Side-chain swaps in a minibinder against PriA

The target was the replication restart DNA helicase PriA from Paenibacillus, possibly a single domain of it.

Target sequence: MKRFEDEGAYKYSYYAVLHRGERIDVKCPECGEHAYIECANGKVQWRCSKCYAQAVKEEDYEYTGRGYCAVCERRISVEVTDKKQISHPLVHVTCPHCGAVNQAEMHKRPTSRGYYREIQNGRDPLFDLELYFLDHARGKQIWAVNREHLNYLIAYVSADLRVKSGGKMIKTASHSIPAYIKDAKNRETVTRVLSKMQHNF

Starting minibinder: NSNFLFKDKEELRKYFKETIKRYLGGDKELYKKGMKLLKEIYEKSDDMDIDEIFELFFKELDKLN

Co-folded model of the target and the binder:
Amino acid sequence: MKRFEDEGAYKYSYYAVLHRGERIDVKCPECGEHAYIECANGKVQWRCSKCYAQAVKEEDYEYTGRGYCAVCERRISVEVTDKKQISHPLVHVTCPHCGAVNQAEMHKRPTSRGYYREIQNGRDPLFDLELYFLDHARGKQIWAVNREHLNYLIAYVSADLRVKSGGKMIKTASHSIPAYIKDAKNRETVTRVLSKMQHNF
Amino acid sequence: NSNFLFKDKEELRKYFKETIKRYLGGDKELYKKGMKLLKEIYEKSDDMDIDEIFELFFKELDKLN
Repeated sequence: MKRFEDEGAYKYSYYAVLHRGERIDVKCPECGEHAYIECANGKVQWRCSKCYAQAVKEEDYEYTGRGYCAVCERRISVEVTDKKQISHPLVHVTCPHCGAVNQAEMHKRPTSRGYYREIQNGRDPLFDLELYFLDHARGKQIWAVNREHLNYLIAYVSADLRVKSGGKMIKTASHSIPAYIKDAKNRETVTRVLSKMQHNF
Repeated sequence: NSNFLFKDKEELRKYFKETIKRYLGGDKELYKKGMKLLKEIYEKSDDMDIDEIFELFFKELDKLN
């Protein structure tokens, strides 16, 4: 009977990996080869291992033009999407109430969107890059954020008995790992796909 | 290092809430324990920076399993 001490799948969450100073393995958007995301030197960045393409994550902002309409006197708060205007303290906006064009004060605020989201559609939440370890089994995505996560999944699926350190069964991993990966009838197929990714350099 | 992943302690708290929901949400008692843990950490967080809170949260989360 193969036995696996499950330390918890939550340790491979995107932000936990980055917090530990570890890497997220992705495909380079320029050359398709291996690239990685890391938190280093006070910034979050990705870098290609082969072609040296790279980018640093900049903070996302929402921009609004705010004030009162000179014609109808109603309050204006209108989203500004013109990137040429966002560096200016004033912006021209159309009043949503009466249609008059007004000059309004530019306001910026950090967006509340998605900064704490996880992997979606095989893509990372910060740069929208495709994971390096991404494949499919029976029409469903199978992925890992890095080699350590991949090895964890292989060990999890291959075990006959899964326990946390100290011998007790653990429930928390079941939510972060898709049901089809955990399903005994899929075990052989899932293991084959994961092992294939492990051997693809 | 999570100081540049999260702009402040409240953004980090939102991340922990989503983490509890994702990993503990299928067990009602574990979910309640996770949310209680988060509340307790934040009640004493005034003297902690983001990295310390992050490390404490996952250390204590391991104990709930």

All structures and changes in binding described here were predicted by computation, and none was measured.

Trial 1 made the swaps G26→L + D62→F in the starting design, the first baseline. Binder loop residue G26 had grazed target H175, while D62, in helix 3, had formed a hydrogen bond with target Y10 and a salt bridge with K11. Predicted affinity decreased. The binder adopted a different pose, with L26 lacking a steady partner and F62 against target L18, H19, C39, V44 and Y115. Trading a polar anchor for a hydrophobic ring may have encouraged the move.

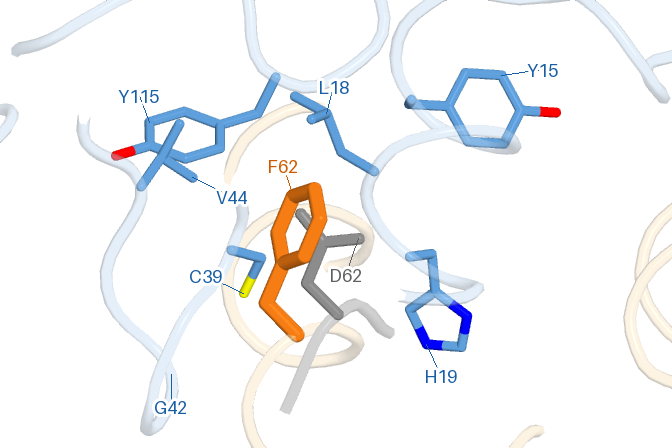
D62→F, with the old binder overlaid on the new pose, the old side chain gray, the new one orange, and target residues including L18, H19, V44 and Y115 blue. Here and below, any dashes link polar atoms that lie close in one sampled model; some don't hold up in repeat predictions, and the text doesn't count them.

Trial 2 combined N1→Y + G26→L + F54→S. Binder N1 had brushed target L18, H19 and C39, G26 had grazed target H175, and F54, in helix 3, had rested on target A16 and H19. Predicted affinity was much lower. No reliable pose emerged, so the loss of F54 packing was only a plausible cause.

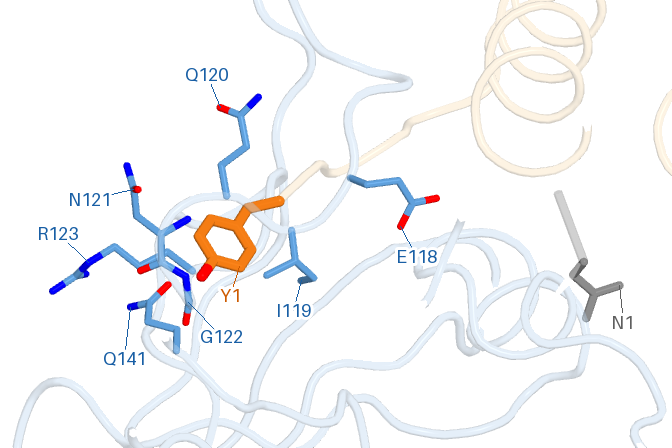
N1→Y overlaid on the baseline pose, with target residues including E118, Q120 and R123.

Trial 3 introduced N1→M + E11→Q + D51→F. Besides the light contacts of binder N1, these swaps involved E11 of helix 1, against target Y115, and D51 of helix 3, against target H19. The set was predicted to destabilize the complex greatly. The binder could not be placed with confidence, leaving no contacts to explain why.

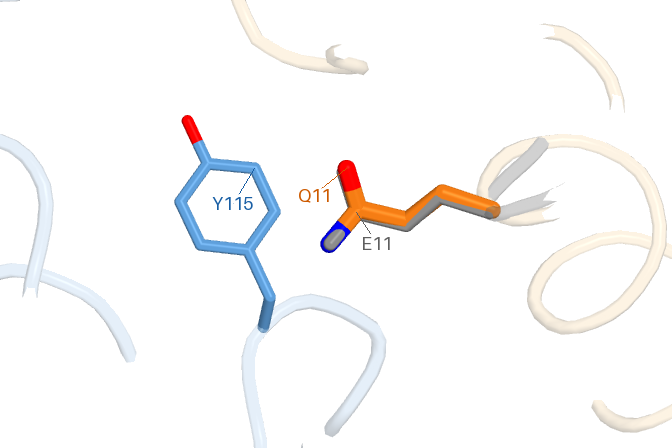
E11→Q overlaid on the baseline pose, with target Y115.

Trial 4 made the single swap F54→L, at the binder ring that lay on target A16 and H19. It was computed to be unfavorable. Leucine kept H19 but no longer reached A16, and binder L5 lost target L18. Hydrophobicity alone apparently could not replace the broad, flat face of phenylalanine.

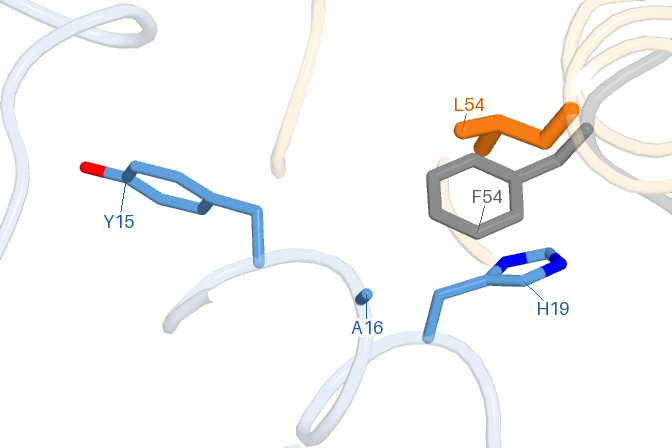
F54→L with target Y15, A16 and H19.

In trial 5, F4→D + Y15→R + F54→Q replaced three binder rings. F4, in the N-terminal loop, had touched target C39 and G42. Binder Y15, in helix 1, had hydrogen-bonded to target S13 and leaned on target Y15 and Y116, while F54 had covered target A16 and H19. Predicted affinity decreased sharply. No dependable pose remained, perhaps because so much nonpolar surface disappeared at once.

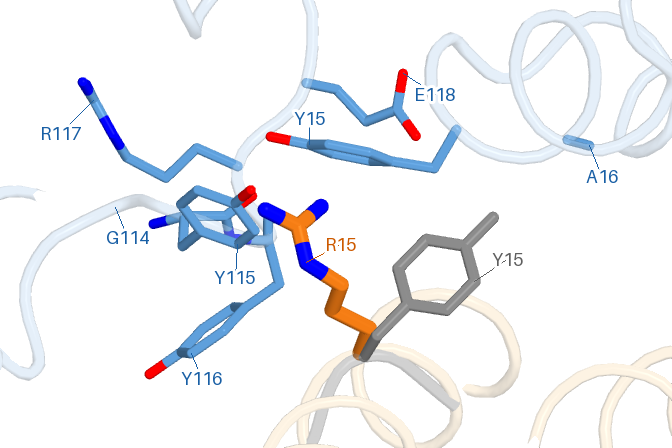
Binder Y15→R overlaid on the baseline pose, with target residues including Y15, A16 and Y116.

Trial 6 brought together N1→F + F4→N + F58→H. Binder N1 had made only glancing contacts, F4 had met target C39 and G42, and F58, in helix 3, had lain against target Y10 and A16. The combination was expected to reduce affinity. Its pose was uncertain, and no single swap could be blamed.

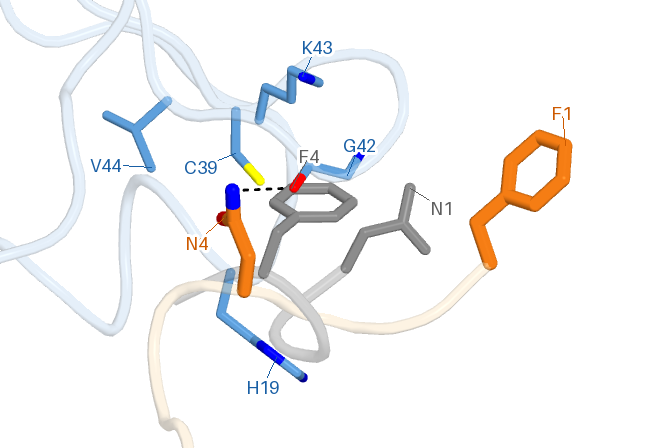
N1→F + F4→N with target H19, C39, G42, K43 and V44.

Trial 7 placed G26→E in the binder loop that skimmed target H175. Predicted affinity was essentially unchanged, and the swap was not kept. Glutamate settled against H175, and binder F4 gained target V44. The added contacts apparently contributed little on balance.

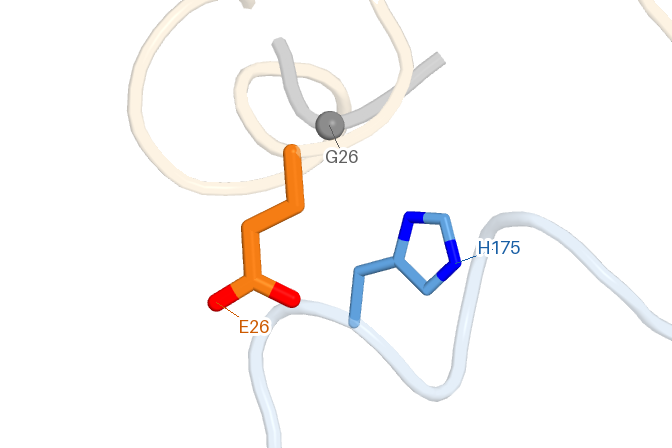
G26→E with target H175.

Trial 8 applied F4→Q alone, where the binder ring had touched target C39 and G42. It was computed to be strongly unfavorable, and the starting design remained the baseline. With no trustworthy pose, the cause was unclear, though glutamine may have given up the ring's packing without supplying anything in return.

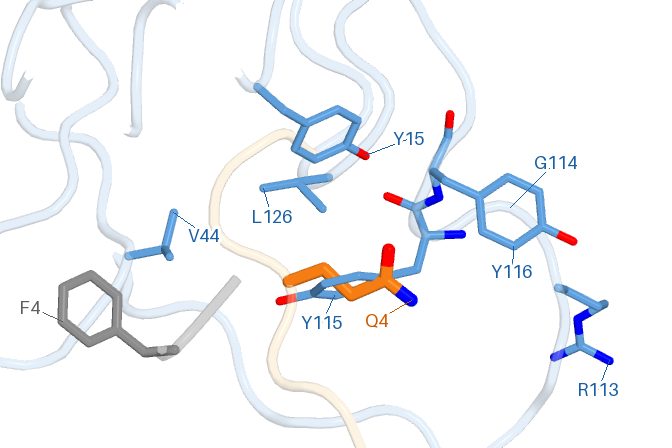
F4→Q overlaid on the baseline pose, with target residues including Y15, V44 and Y115.

Trial 9 combined F4→S + Y15→F + N65→S. Binder F4 had rested on target C39 and G42, binder Y15 had bonded to target S13 beside target Y15 and Y116, and the terminal N65 had made a backbone hydrogen bond to target K164. Predicted affinity was much higher, and this variant became the baseline. F15 lay against target Y15, A16 and Y116, while both serines touched the target only lightly. Binder N3 gained a backbone-to-backbone hydrogen bond with target G42, and F6 moved from target Y15 to H19 and Y116. A ring at position 4 was thus dispensable in this setting, possibly because serine let the loop rearrange.

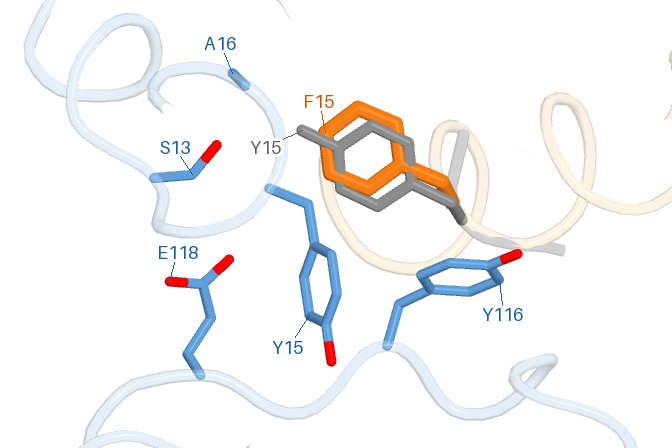
Binder Y15→F with target S13, Y15, A16, Y116 and E118.

Trial 10, F15→Y, returned the hydroxyl to the binder ring lying among target Y15, A16 and Y116. Predicted affinity decreased. Tyrosine hydrogen-bonded to target S13 and the backbone of A16, but binder N3 lost its bond to target G42, Y23 lost target A9, and F54 lost target R20. This reversal isolated a preference for phenylalanine and suggested that satisfying the hydroxyl disturbed the fit elsewhere.

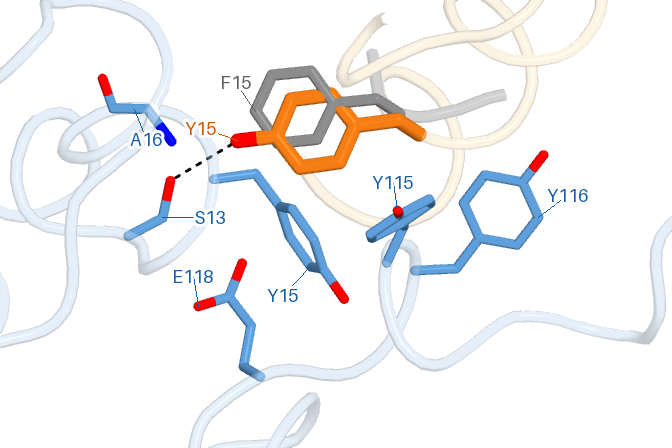
Binder F15→Y with target residues including S13, Y15, A16 and Y116.

Trial 11 made Y23→I in binder helix 1, where tyrosine had spanned target A9, Y10, S13 and S176. The swap was predicted to destabilize the complex severely. The pose shifted, isoleucine touched only target H175, and binder N3, F15 and F54 lost contacts. A short, branched side chain probably could not bridge the surfaces that the ring had joined.

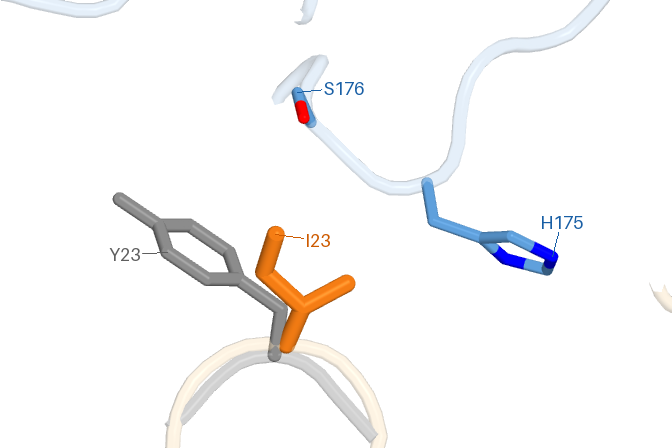
Y23→I, with the old binder overlaid on the new pose, beside target H175 and S176.

Trial 12 altered the binder's N-terminal loop with L5→V + K7→R. L5 had nestled against target Y15, L18, H19 and C39, whereas K7 had scarcely reached target P110. Predicted affinity increased, and both swaps entered the baseline. Valine kept the same partners and added a backbone hydrogen bond to target R113. Arginine formed a salt bridge with target E59 and a hydrogen bond to the backbone of T111. Its guanidinium group, able to engage several acceptors, plausibly helped, although neither swap was tested alone.

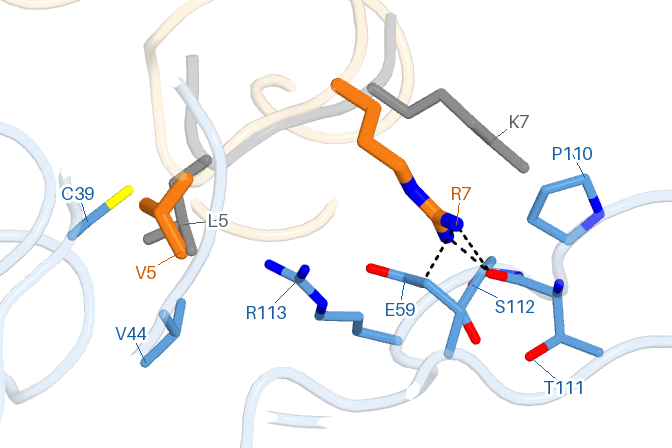
L5→V + K7→R with target residues including C39, E59, T111 and R113.

Trial 13 comprised F6→L + D27→G + D51→A. Binder loop residue F6 had sat among target Y15, H19 and Y116, loop residue D27 had formed a salt bridge with target K171, and D51 had hydrogen-bonded to target H19. These swaps were expected to reduce affinity greatly. No convincing pose was found, perhaps because aromatic packing and polar links were removed together.

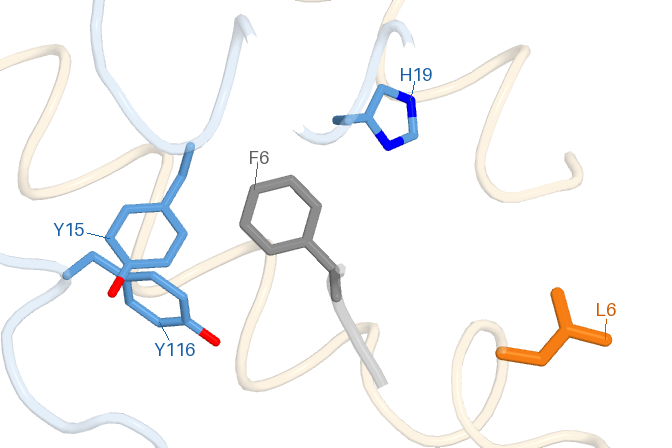
F6→L overlaid on the baseline pose, with target Y15, H19 and Y116.

Trial 14 paired F6→Y + R22→K. Binder F6 had contacted target Y15, H19 and Y116, and R22, in helix 1, had lain along target E118. Predicted affinity was far lower. Lysine retained E118, but Y6 now met target Y15 and Y115, and neighboring V5 lost target L18 and H19. That pattern suggested a loop displaced by the hydroxyl, without excluding a cost from lysine.

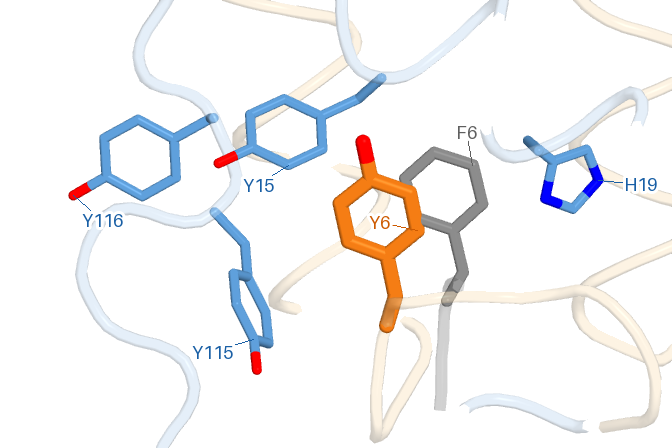
F6→Y with target Y15, H19, Y115 and Y116.

Trial 15 made F54→Y, at a binder ring then touching target A16, H19 and R20. The swap was computed to be unfavorable. Tyrosine held only H19, binder F15 lost target A16, and L64 lost a backbone hydrogen bond to target K164. Like leucine earlier, tyrosine gave up A16, suggesting that this site suited the shape and nonpolar edge of phenylalanine.

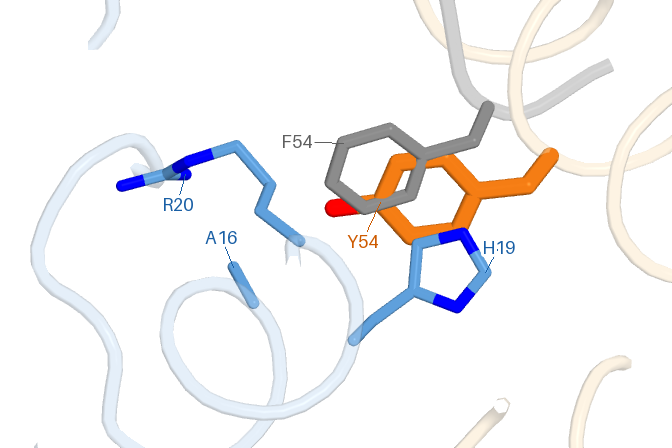
F54→Y with target A16, H19 and R20.

Trial 16 introduced E11→G in binder helix 1, where glutamate had pressed against target S112 and Y116 and hydrogen-bonded to the latter. The swap was predicted to stabilize the complex and was kept. Glycine only skimmed target S112 and R113, but binder V5 gained target V44 and Y115, and R7 bonded to the backbone of target G42. In exchange, V5 and R7 lost their hydrogen bonds to target R113 and T111, and F6 left target Y116. Removing the side chain may have given the adjoining loop room to settle.

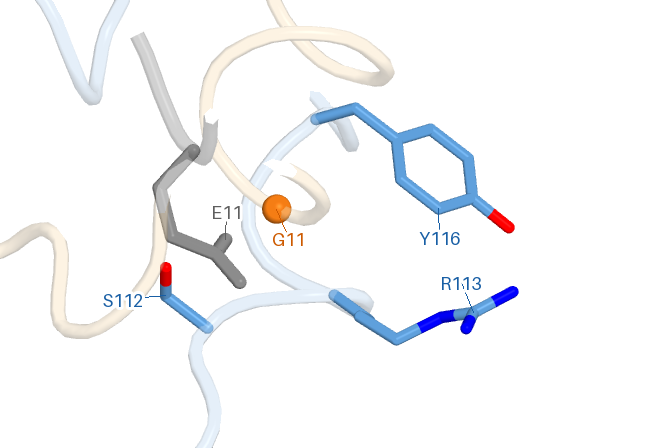
E11→G with target S112, R113 and Y116.

The best design overall carried F4→S + L5→V + K7→R + E11→G + Y15→F + N65→S. Its interface was modelled with confidence, and its predicted affinity was much higher than at the start.

Final minibinder: NSNSVFRDKEGLRKFFKETIKRYLGGDKELYKKGMKLLKEIYEKSDDMDIDEIFELFFKELDKLS

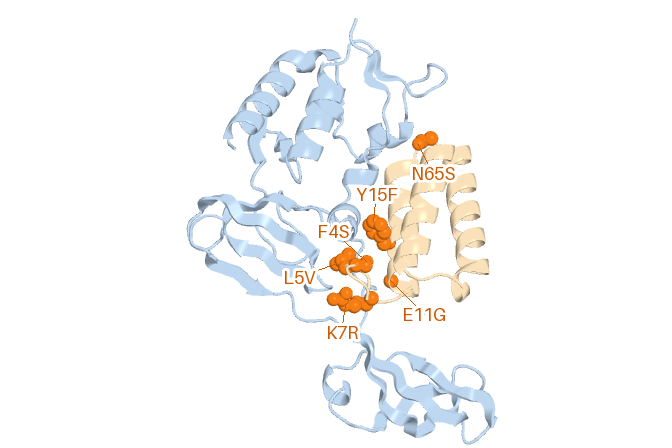
The whole final complex, with the target pale blue, the binder pale orange and the side chains that differ from the start as orange spheres.

The predictions favored a nonpolar core around target Y15, A16 and H19. Single swaps supported phenylalanine over tyrosine at binder position 15, and over both leucine and tyrosine at 54. They also supported tyrosine over isoleucine at 23, where the ring spanned target A9, Y10, S13 and S176. Binder F58, L61 and D62 gathered around target Y10, although their individual contributions were never isolated.

In the binder's N-terminal loop, the favored combination was a small polar S4 bonding to target H19, hydrophobic V5 and F6 against target Y15, H19 and Y115, and a positive R7 paired with target E59, with glycine nearby at binder position 11. The predictions argued against glutamine at position 4, shrinking the core rings or adding hydroxyls to the core phenylalanines, even where a hydroxyl brought new hydrogen bonds.